# Shaping a nanobody for a molluscan BTB domain

The site on this molluscan BTB domain-containing protein posed a mixed chemical problem. Its helices and loops carried many acidic side chains among tyrosines and aliphatic groups. Covering a carboxylate strips away its water, so a binder had to offer charges or hydrogen bonds in return while also fitting the nonpolar surfaces nearby.

Target sequence: MSELHKIRDGRIKLDIGGHQFTTSLTSLTRDPASMLSAMFSGRHDLKTEADGSYFIDRDGTHFRYILNYLRDGMIKEGTLPLNDNLWRELLTEAEYYQLNDLTEYLSSLLYSKSTPEGDTFV

Starting nanobody: QVQLVESGGGLVQAGDSLRLSCAASGRGFSYFSMGWFRQALGKEREFVAVIRGITGITYYTDSVKGRFTISRDNAKNTVYLQMNSLKPEDTAVYYCARVSFLRIGDDVENLRPYYWGQGTQVTVSS

Folding the sequences together gives this model.
């Protein structure tokens, strides 16, 4: 098992559609139901690029929010801009990575204003 | 505005069954976790059951396990609570709620209800 322990302590380099990230195995596998956890915890034959990074063919423009969610285990208050277009793009990525609680959270932001009058139930 | 409307409450005898319904307005119903809570006279509102939107996974308070079943119909924007083998201690106003889990790995003790229905009375006579 020393190899799994070494993997958990090591740095992981990601290339998300041309955007570079460095993080830990612990962060990437924080959500055990996620696609990222399945990719990195199963000891699959994952191939690195020449620079040692693992490539994921997705839009990496906003991946920092996905990664910070995994690092923190939640979206911390005040860390997500009030921006519907950002939320829609993040929702797409959260669904792709099978981050179910994040998907529900982003959906709550987008669809809490979906009624014609815009009011919350009080 | 989001509205949650409960129905199906009533007066029944111990051992009977009831099915509660909760109709939700608004878009995105299939994304949202939905729960049932109840409040007996003189007591605080307590968790009964929850069903997750995306995964459909269910959780129940211990006193109703094996007797109550939460389910959903996403085509009708409706969540149900099938209550079997009712007991006098199940007497309460039952509330439908839209709920969230804040942190990865949270369990039902950290549910955050954020929209509530008006409630429906369930009375179980001995």
């Amino acid at each position: 098992m020393s190899e799994l322990h070494k993997i958990r302590d090591g740095r992981i380099k990601l290339d998300i559609g041309g955007h570079q990230f460095t993080t830990s195995l612990t962060s990437l596998t924080r959500d055990p139901a996620s696609m990222l956890s399945a990719m990195f915890s199963g000891r699959h034959d994952l191939k690195t690029e020449a620079d040692g990074s693992y490539f994921i063919d997705r839009d990496g423009t906003h991946f920092r929010y996905i990664l910070n969610y995994l690092r923190d285990g939640m979206i911390k208050e005040g860390t997500l801009p009030l921006n519907d277009n950002l939320w829609r793009e993040l929702l797409t990525e959260a669904e792709y990575y099978q981050l179910n609680d994040l998907t529900e959270y982003l959906s709550s932001l987008l669809y809490s204003k979906s009624t014609p009058e815009g009011d919350t139930f009080v | 505005q989001v509205q949650l409307v409960e129905s199906g409450g009533g007066l029944v005898q111990a051992g009977d069954s009831l099915r509660l319904s909760c109709a939700a307005s608004g878009r995105g119903f299939s994304y949202f976790s939905m729960g049932w809570f109840r409040q007996a006279l003189g007591k605080e509102r307590e968790f009964v059951a929850v069903i997750r939107g995306i995964t459909g996974i269910t959780y129940y308070t211990d006193s109703v396990k094996g007797r109550f079943t939460i389910s959903r119909d996403n085509a009708k924007n409706t969540v149900y609570l099938q209550m079997n083998s009712l007991k006098p201690e199940d007497t309460a106003v039952y509330y439908c709620a839209r709920v969230s889990f804040l942190r990865i790995g949270d369990d039902v003790e950290n549910l955050r209800p954020y929209y509530w229905g008006q409630g429906t009375q369930v009375t179980v006579s001995s």

None of these nanobodies was made or assayed; their structures and binding effects are computed predictions. Numbering runs sequentially along each chain, not by an antibody scheme. Each mutant was built on and compared with the best design so far, called the template.

## G28P and G105P

The binder's Gly28, in CDR1, grazed target Tyr111, while its Gly105, in CDR3, had no steady partner. Swapping both for proline was predicted to weaken binding greatly. No reliable complex emerged, perhaps because proline forbids backbone conformations that glycine allows.

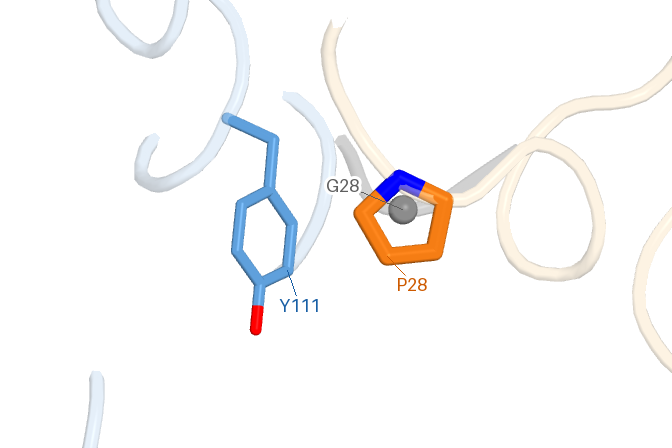
G28P overlaid on the template's pose near target Tyr111, with the old side chain gray, the new one orange and target residues blue. These views use one predicted model apiece and draw its polar contacts as dashes; only those that persist from model to model count as bonds in the text.

## I54P and T55S

In CDR2, Ile54 rested against target Asn100 and Thr103, and Thr55 against the same asparagine. Predicted binding was reduced, and the mutant could not be placed with confidence. Both swaps trimmed packing surface, and proline may also have distorted the loop.

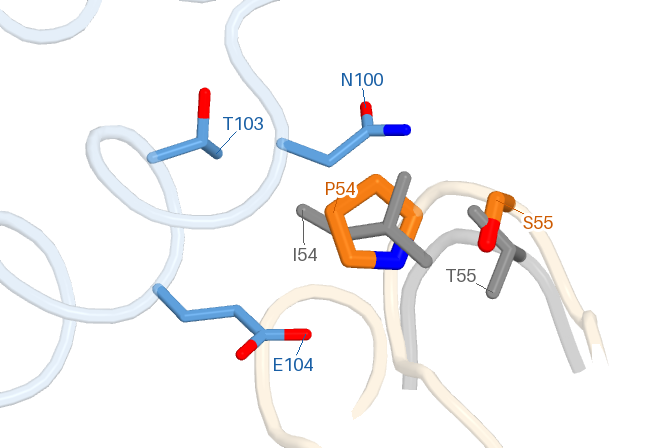
I54P and T55S beside target Asn100, Thr103 and Glu104.

## L102I and I104Y

In CDR3, Leu102 brushed target Gly73 and Met74. Binder Ile104 nestled among target Arg30, Asp31, Tyr69 and Gly73, hydrogen-bonding backbone to backbone with that glycine. This mutant was far inferior by the score. Its position was uncertain, but tyrosine may have been too bulky for isoleucine's niche.

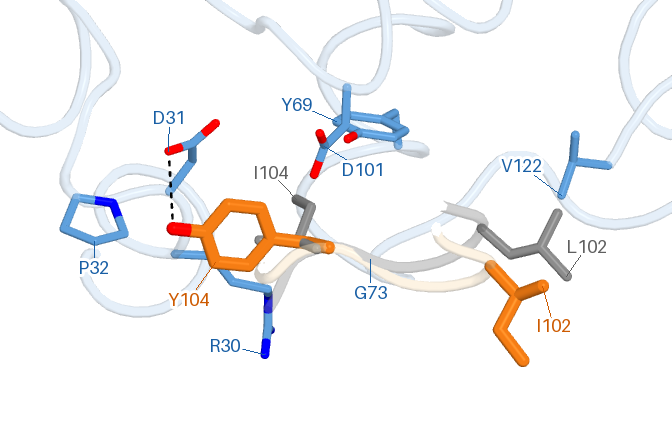
I104Y and L102I with target residues including Arg30, Asp31, Tyr69 and Gly73.

## Y31H and I104Y

Tyr31 of CDR1 hydrogen-bonded to target Glu95 and lay against target Thr103, Ser107 and Tyr111. Swapping it for histidine, with tyrosine again in the Ile104 niche, was expected to reduce affinity sharply. No dependable arrangement was found. The recurring I104Y was the natural suspect, though it was not isolated.

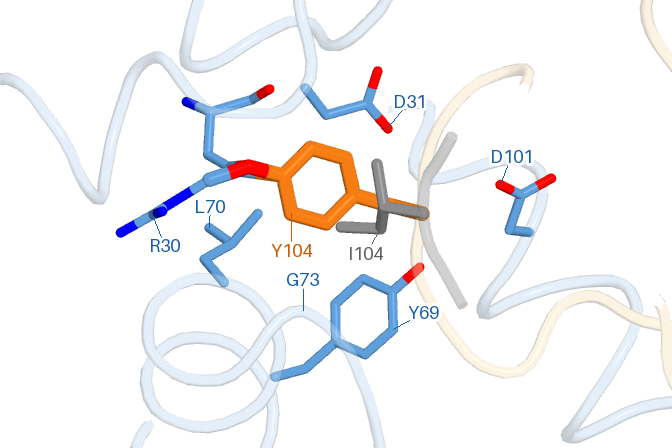
I104Y among target Arg30, Asp31, Tyr69 and Gly73.

## Y31R and F101W

Binder Tyr31, the partner of target Glu95, became arginine, while Phe101, without a steady contact in CDR3, became tryptophan. The pair was predicted to strengthen binding, and this mutant became the template.

In a shifted pose, Arg31 formed a salt bridge with target Glu95, hydrogen-bonded to target Ser107 and lay against target Tyr111. Binder Trp101 met target Asp101. Elsewhere in CDR1, Phe32 reached target Glu104 and Arg27 left target Tyr111. Charge pairing, the larger ring or both could explain the gain.

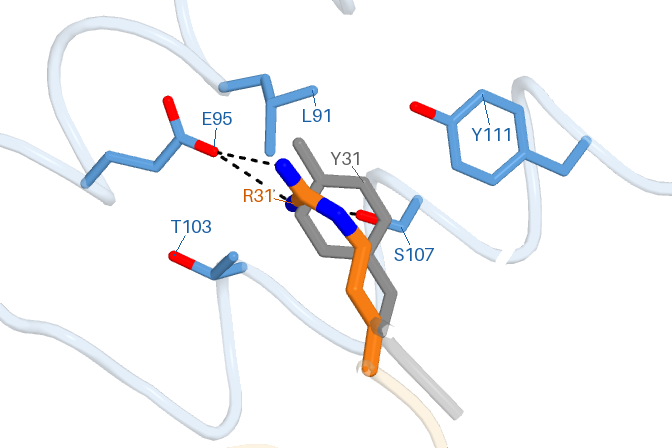
Y31R beside target Glu95, Ser107 and Tyr111.

## R31Y and I104S

Binder Arg31, paired with target Glu95, reverted to tyrosine, and Ile104, against target Tyr69, became serine. Predicted binding was greatly reduced. The model settled on no clear complex, plausibly because a salt bridge and a nonpolar anchor were removed together.

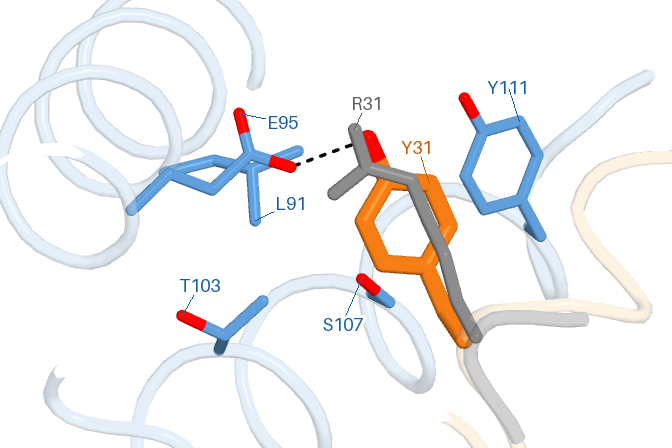
R31Y beside target Glu95, Ser107 and Tyr111.

## L102F and R112Q

Within CDR3, Leu102 only skimmed target Gly73 and Met74, and Arg112 had no lasting contact. With phenylalanine and glutamine in their places, predicted binding was essentially unchanged, so the template stayed. Phe102 leaned on target Met74, apparently to little net benefit, and Gln112 remained unengaged.

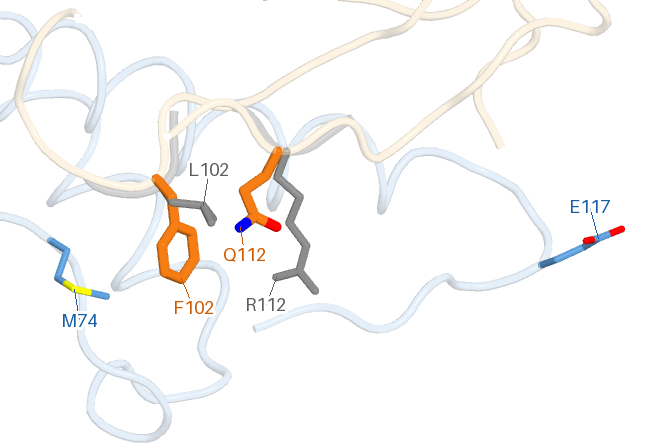
L102F and R112Q with target Met74 and Glu117.

## W101N and Y114R

Binder Trp101 lay against target Asp101, while Tyr114, also in CDR3, lightly touched target Ser108 and Pro116. These swaps were predicted to diminish binding substantially. Asn101 added a hydrogen bond to target Asp101, but Arg114 merely grazed target Tyr105, and binder Phe32 left target Glu104. The new bond probably could not repay the loss of two aromatic side chains.

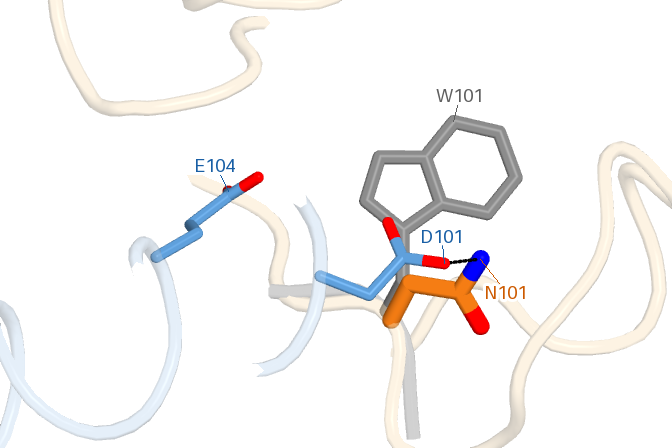
W101N near target Asp101 and Glu104.

## R103Y and P113L

In CDR3, Arg103 hydrogen-bonded to the backbone of target Asp72 and touched target Met74; Pro113 rested on target Phe121. The mutant was inferior by the score. Tyr103 kept only the methionine contact, and Leu113 just reached target Pro116. Binder Trp101 also left target Asp101. These losses seemingly outweighed a new hydrogen bond from binder Arg98 to target Ser108.

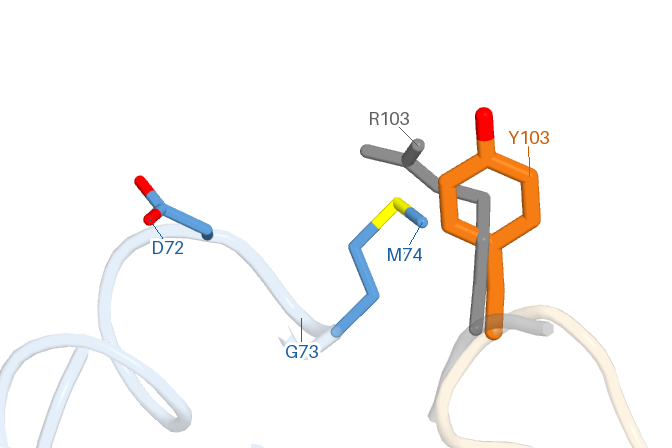
R103Y beside target Asp72, Gly73 and Met74.

## S33N and I57S

Ser33 of CDR1 hydrogen-bonded to target Glu104 through both backbone and side chain, whereas Ile57 of CDR2 had no steady contact. Together the swaps were expected to enhance affinity, and both entered the template.

Asn33 simply lay against the glutamate, and Ser57 stayed unengaged. The pose shifted, however: binder Leu102 met target Tyr105, while binder Tyr114 hydrogen-bonded to target Glu104 and touched target Ser108. This broader CDR3 engagement may have supplied the benefit.

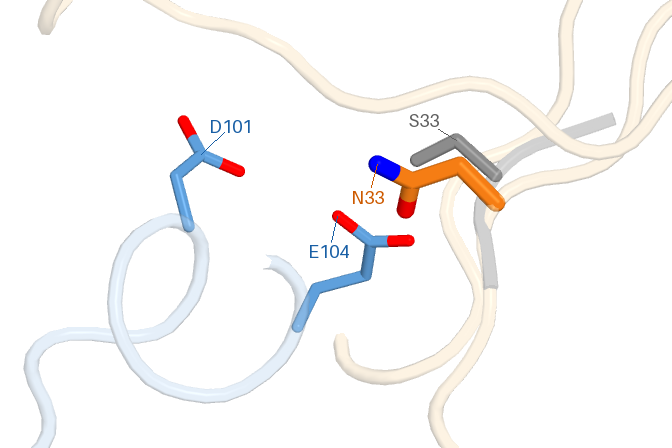
S33N near target Asp101 and Glu104.

## I104D and Y115T

In CDR3, Ile104 occupied its niche by target Tyr69, and Tyr115 brushed target Tyr111 and Ser112. The swaps were predicted to weaken binding severely, and no trustworthy pose resulted. Aspartate would probably be costly to bury there, especially beside target Asp31.

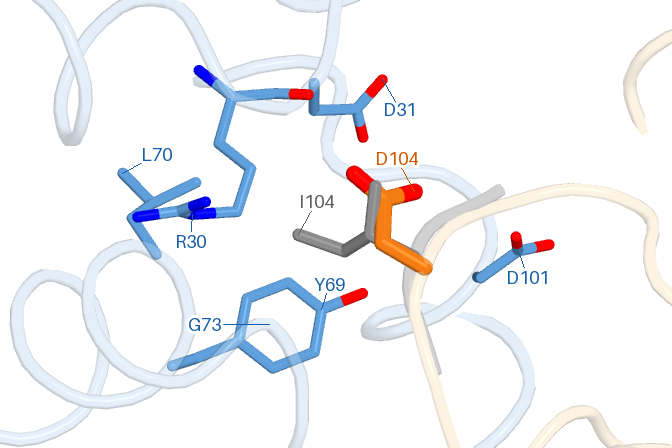
I104D overlaid on the template's pose among target Arg30, Asp31 and Tyr69.

## W101D and Y114G

Binder Trp101 contacted target Asp101, and binder Tyr114 engaged target Glu104 and Ser108. By the score, replacing them with aspartate and glycine was far inferior. The binding geometry was unresolved, but an acid facing an acid would likely be repelled, and glycine offered nothing in place of tyrosine's ring.

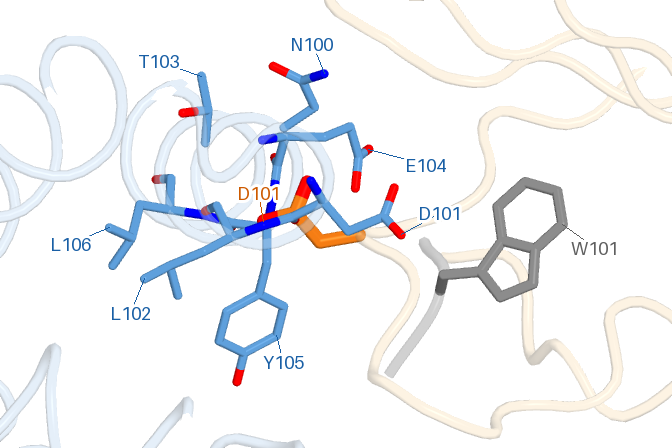
W101D overlaid on the template's pose near target Asp101, Glu104 and Tyr105.

## N33S and N110G

Binder Asn33, resting on target Glu104, returned to serine, and Asn110, without a steady partner in CDR3, became glycine. This combination was predicted to boost binding and became the template.

Ser33 regained its hydrogen bonds to target Glu104, joined by the backbones of binder Gly53 and Ile54. Binder Tyr114 left that glutamate and target Ser108, while binder Arg31 regained target Tyr111. Surrounding the carboxylate with donors plausibly helped. Yet opposite swaps at position 33 had each accompanied a gain, so Ser57 and Gly110, despite lacking steady contacts, may have acted through loop shape.

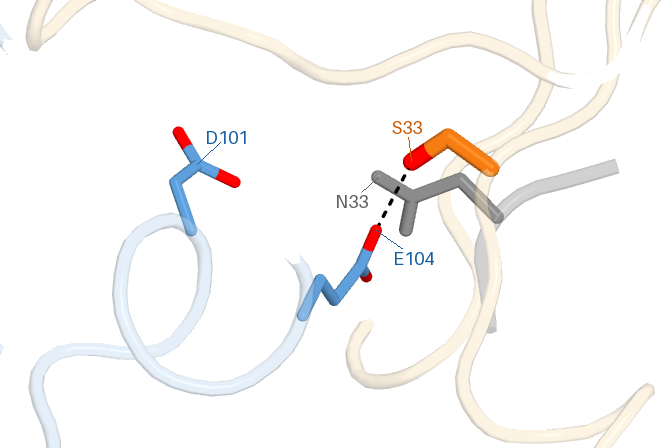
N33S near target Asp101 and Glu104.

## I104S and D106P

In CDR3, Ile104 still lay against target Tyr69 and Gly73, while Asp106 had no regular partner. Serine and proline here were expected to reduce affinity greatly. The mutant found no convincing placement, possibly through lost nonpolar packing, a stiffened loop or both.

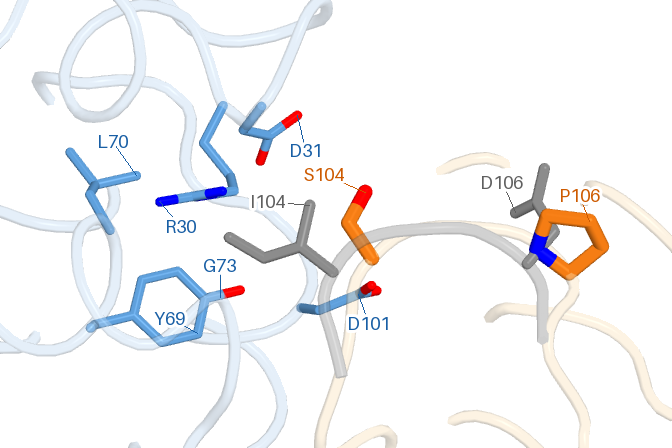
I104S and D106P overlaid on the template's pose near target Arg30, Tyr69 and Gly73.

## G28P and I104S

Binder Gly28 skirted target Tyr111, and binder Ile104 filled its usual niche. Predicted binding was sharply reduced by these swaps, with no well-defined complex. Serine at 104 had now fared poorly with three different partners, suggesting it was too small or polar, although Pro28 could have contributed.

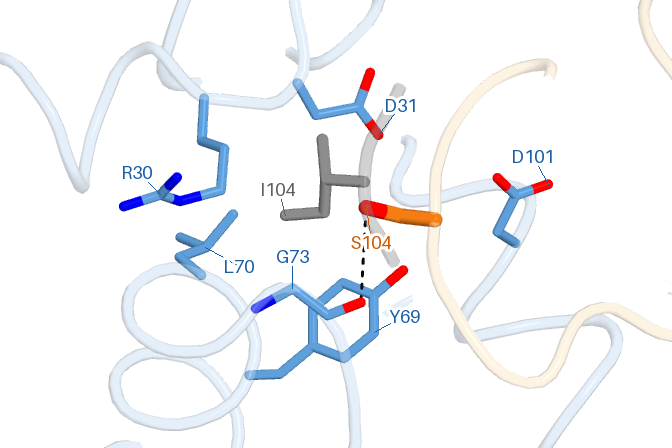
I104S among target Arg30, Asp31, Tyr69 and Gly73.

## S100Y and L102R

In CDR3, Ser100 grazed target Tyr105. Binder Leu102 now lay against target Ile75, Glu77 and Tyr105, sharing a backbone hydrogen bond with that isoleucine. The swaps were predicted to diminish binding greatly.

Tyr100 touched target Pro116 and hydrogen-bonded to target Glu117; Arg102 formed a salt bridge with that glutamate and touched target Met74. But the pose shifted, separating binder Gly53 and Ile54 from their bonds to target Glu104, and binder Phe32 from target Tyr111. The larger side chains apparently displaced more valuable contacts.

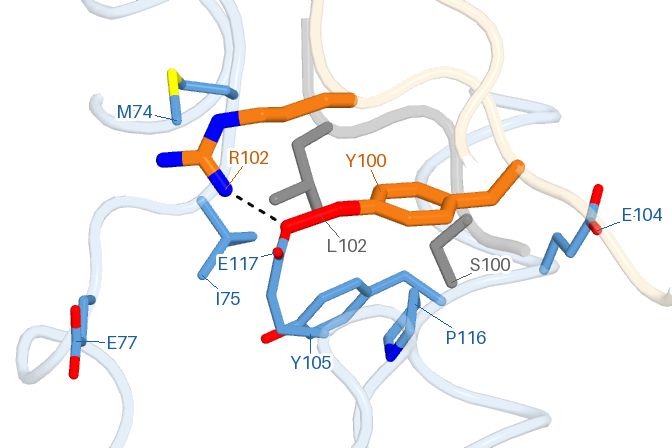
L102R and S100Y with target Met74, Ile75, Tyr105, Pro116 and Glu117.

## I104V and Y114Q

Binder Ile104 sat by target Tyr69, and binder Tyr114 now touched and hydrogen-bonded to target Glu77. The resulting mutant was far inferior by the score. Val104 kept isoleucine's partners, whereas Gln114 only brushed target Ser108. Hydrogen bonds from binder Ile54 to target Glu104 and binder Arg98 to target Ser108 disappeared. This pointed toward Y114Q, though valine may also have fitted less snugly.

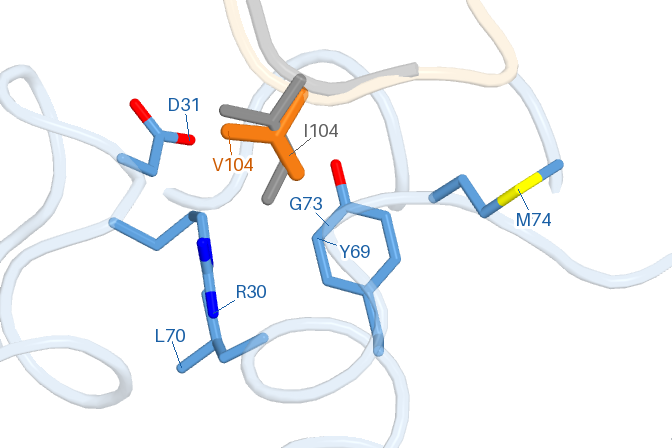
I104V among target Arg30, Asp31, Tyr69 and Gly73.

## R52N and Y114R

Arg52 of CDR2 formed a salt bridge with target Asp101, while binder Tyr114 held target Glu77. Swapping both was predicted to weaken binding severely. Asn52 scarcely reached the aspartate, and Arg114 paired with target Glu117 instead. Binder Ile54, Arg98 and Leu102 all lost hydrogen bonds, suggesting that the new salt bridge could not offset a loosened interface.

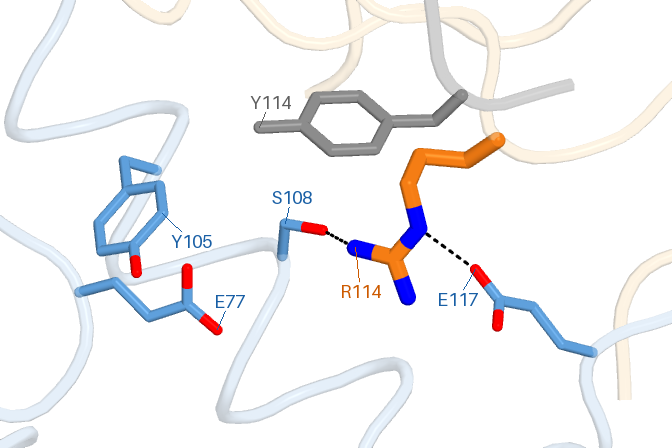
Y114R with target Glu77, Tyr105, Ser108 and Glu117.

## The final design and what the target favored

The best design was the template produced by N33S and N110G. It carried Y31R, I57S, F101W and N110G relative to the start, was far superior to it by the score, and had a confidently modelled interface.

Final nanobody: QVQLVESGGGLVQAGDSLRLSCAASGRGFSRFSMGWFRQALGKEREFVAVIRGITGSTYYTDSVKGRFTISRDNAKNTVYLQMNSLKPEDTAVYYCARVSWLRIGDDVEGLRPYYWGQGTQVTVSS

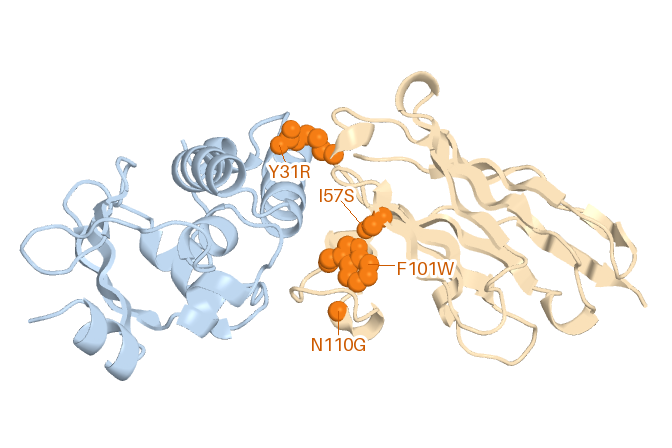
The final complex, with the target pale blue, the binder pale orange and side chains differing from the start as orange spheres.

Because swaps came in pairs, individual preferences remained inferences. The predictions favored a partner for each acid: binder Arg31 for target Glu95, binder Arg52 and Trp101 for target Asp101, and binder Arg112 and Tyr114 for target Glu77. Target Glu104 took neutral donors, from binder Ser33 and the backbone at positions 53 and 54.

They also favored nonpolar packing, with binder Phe32 against target Tyr111, a hydrophobic side chain at binder position 102, and especially binder Ile104 beside target Tyr69 and Gly73. Every mutant that replaced Ile104 or Tyr114 was far inferior by the score. The predictions likewise argued against new loop prolines, small polar or acidic residues at binder position 101, and salt bridges to target Glu117 gained at the expense of the central hydrogen bonds.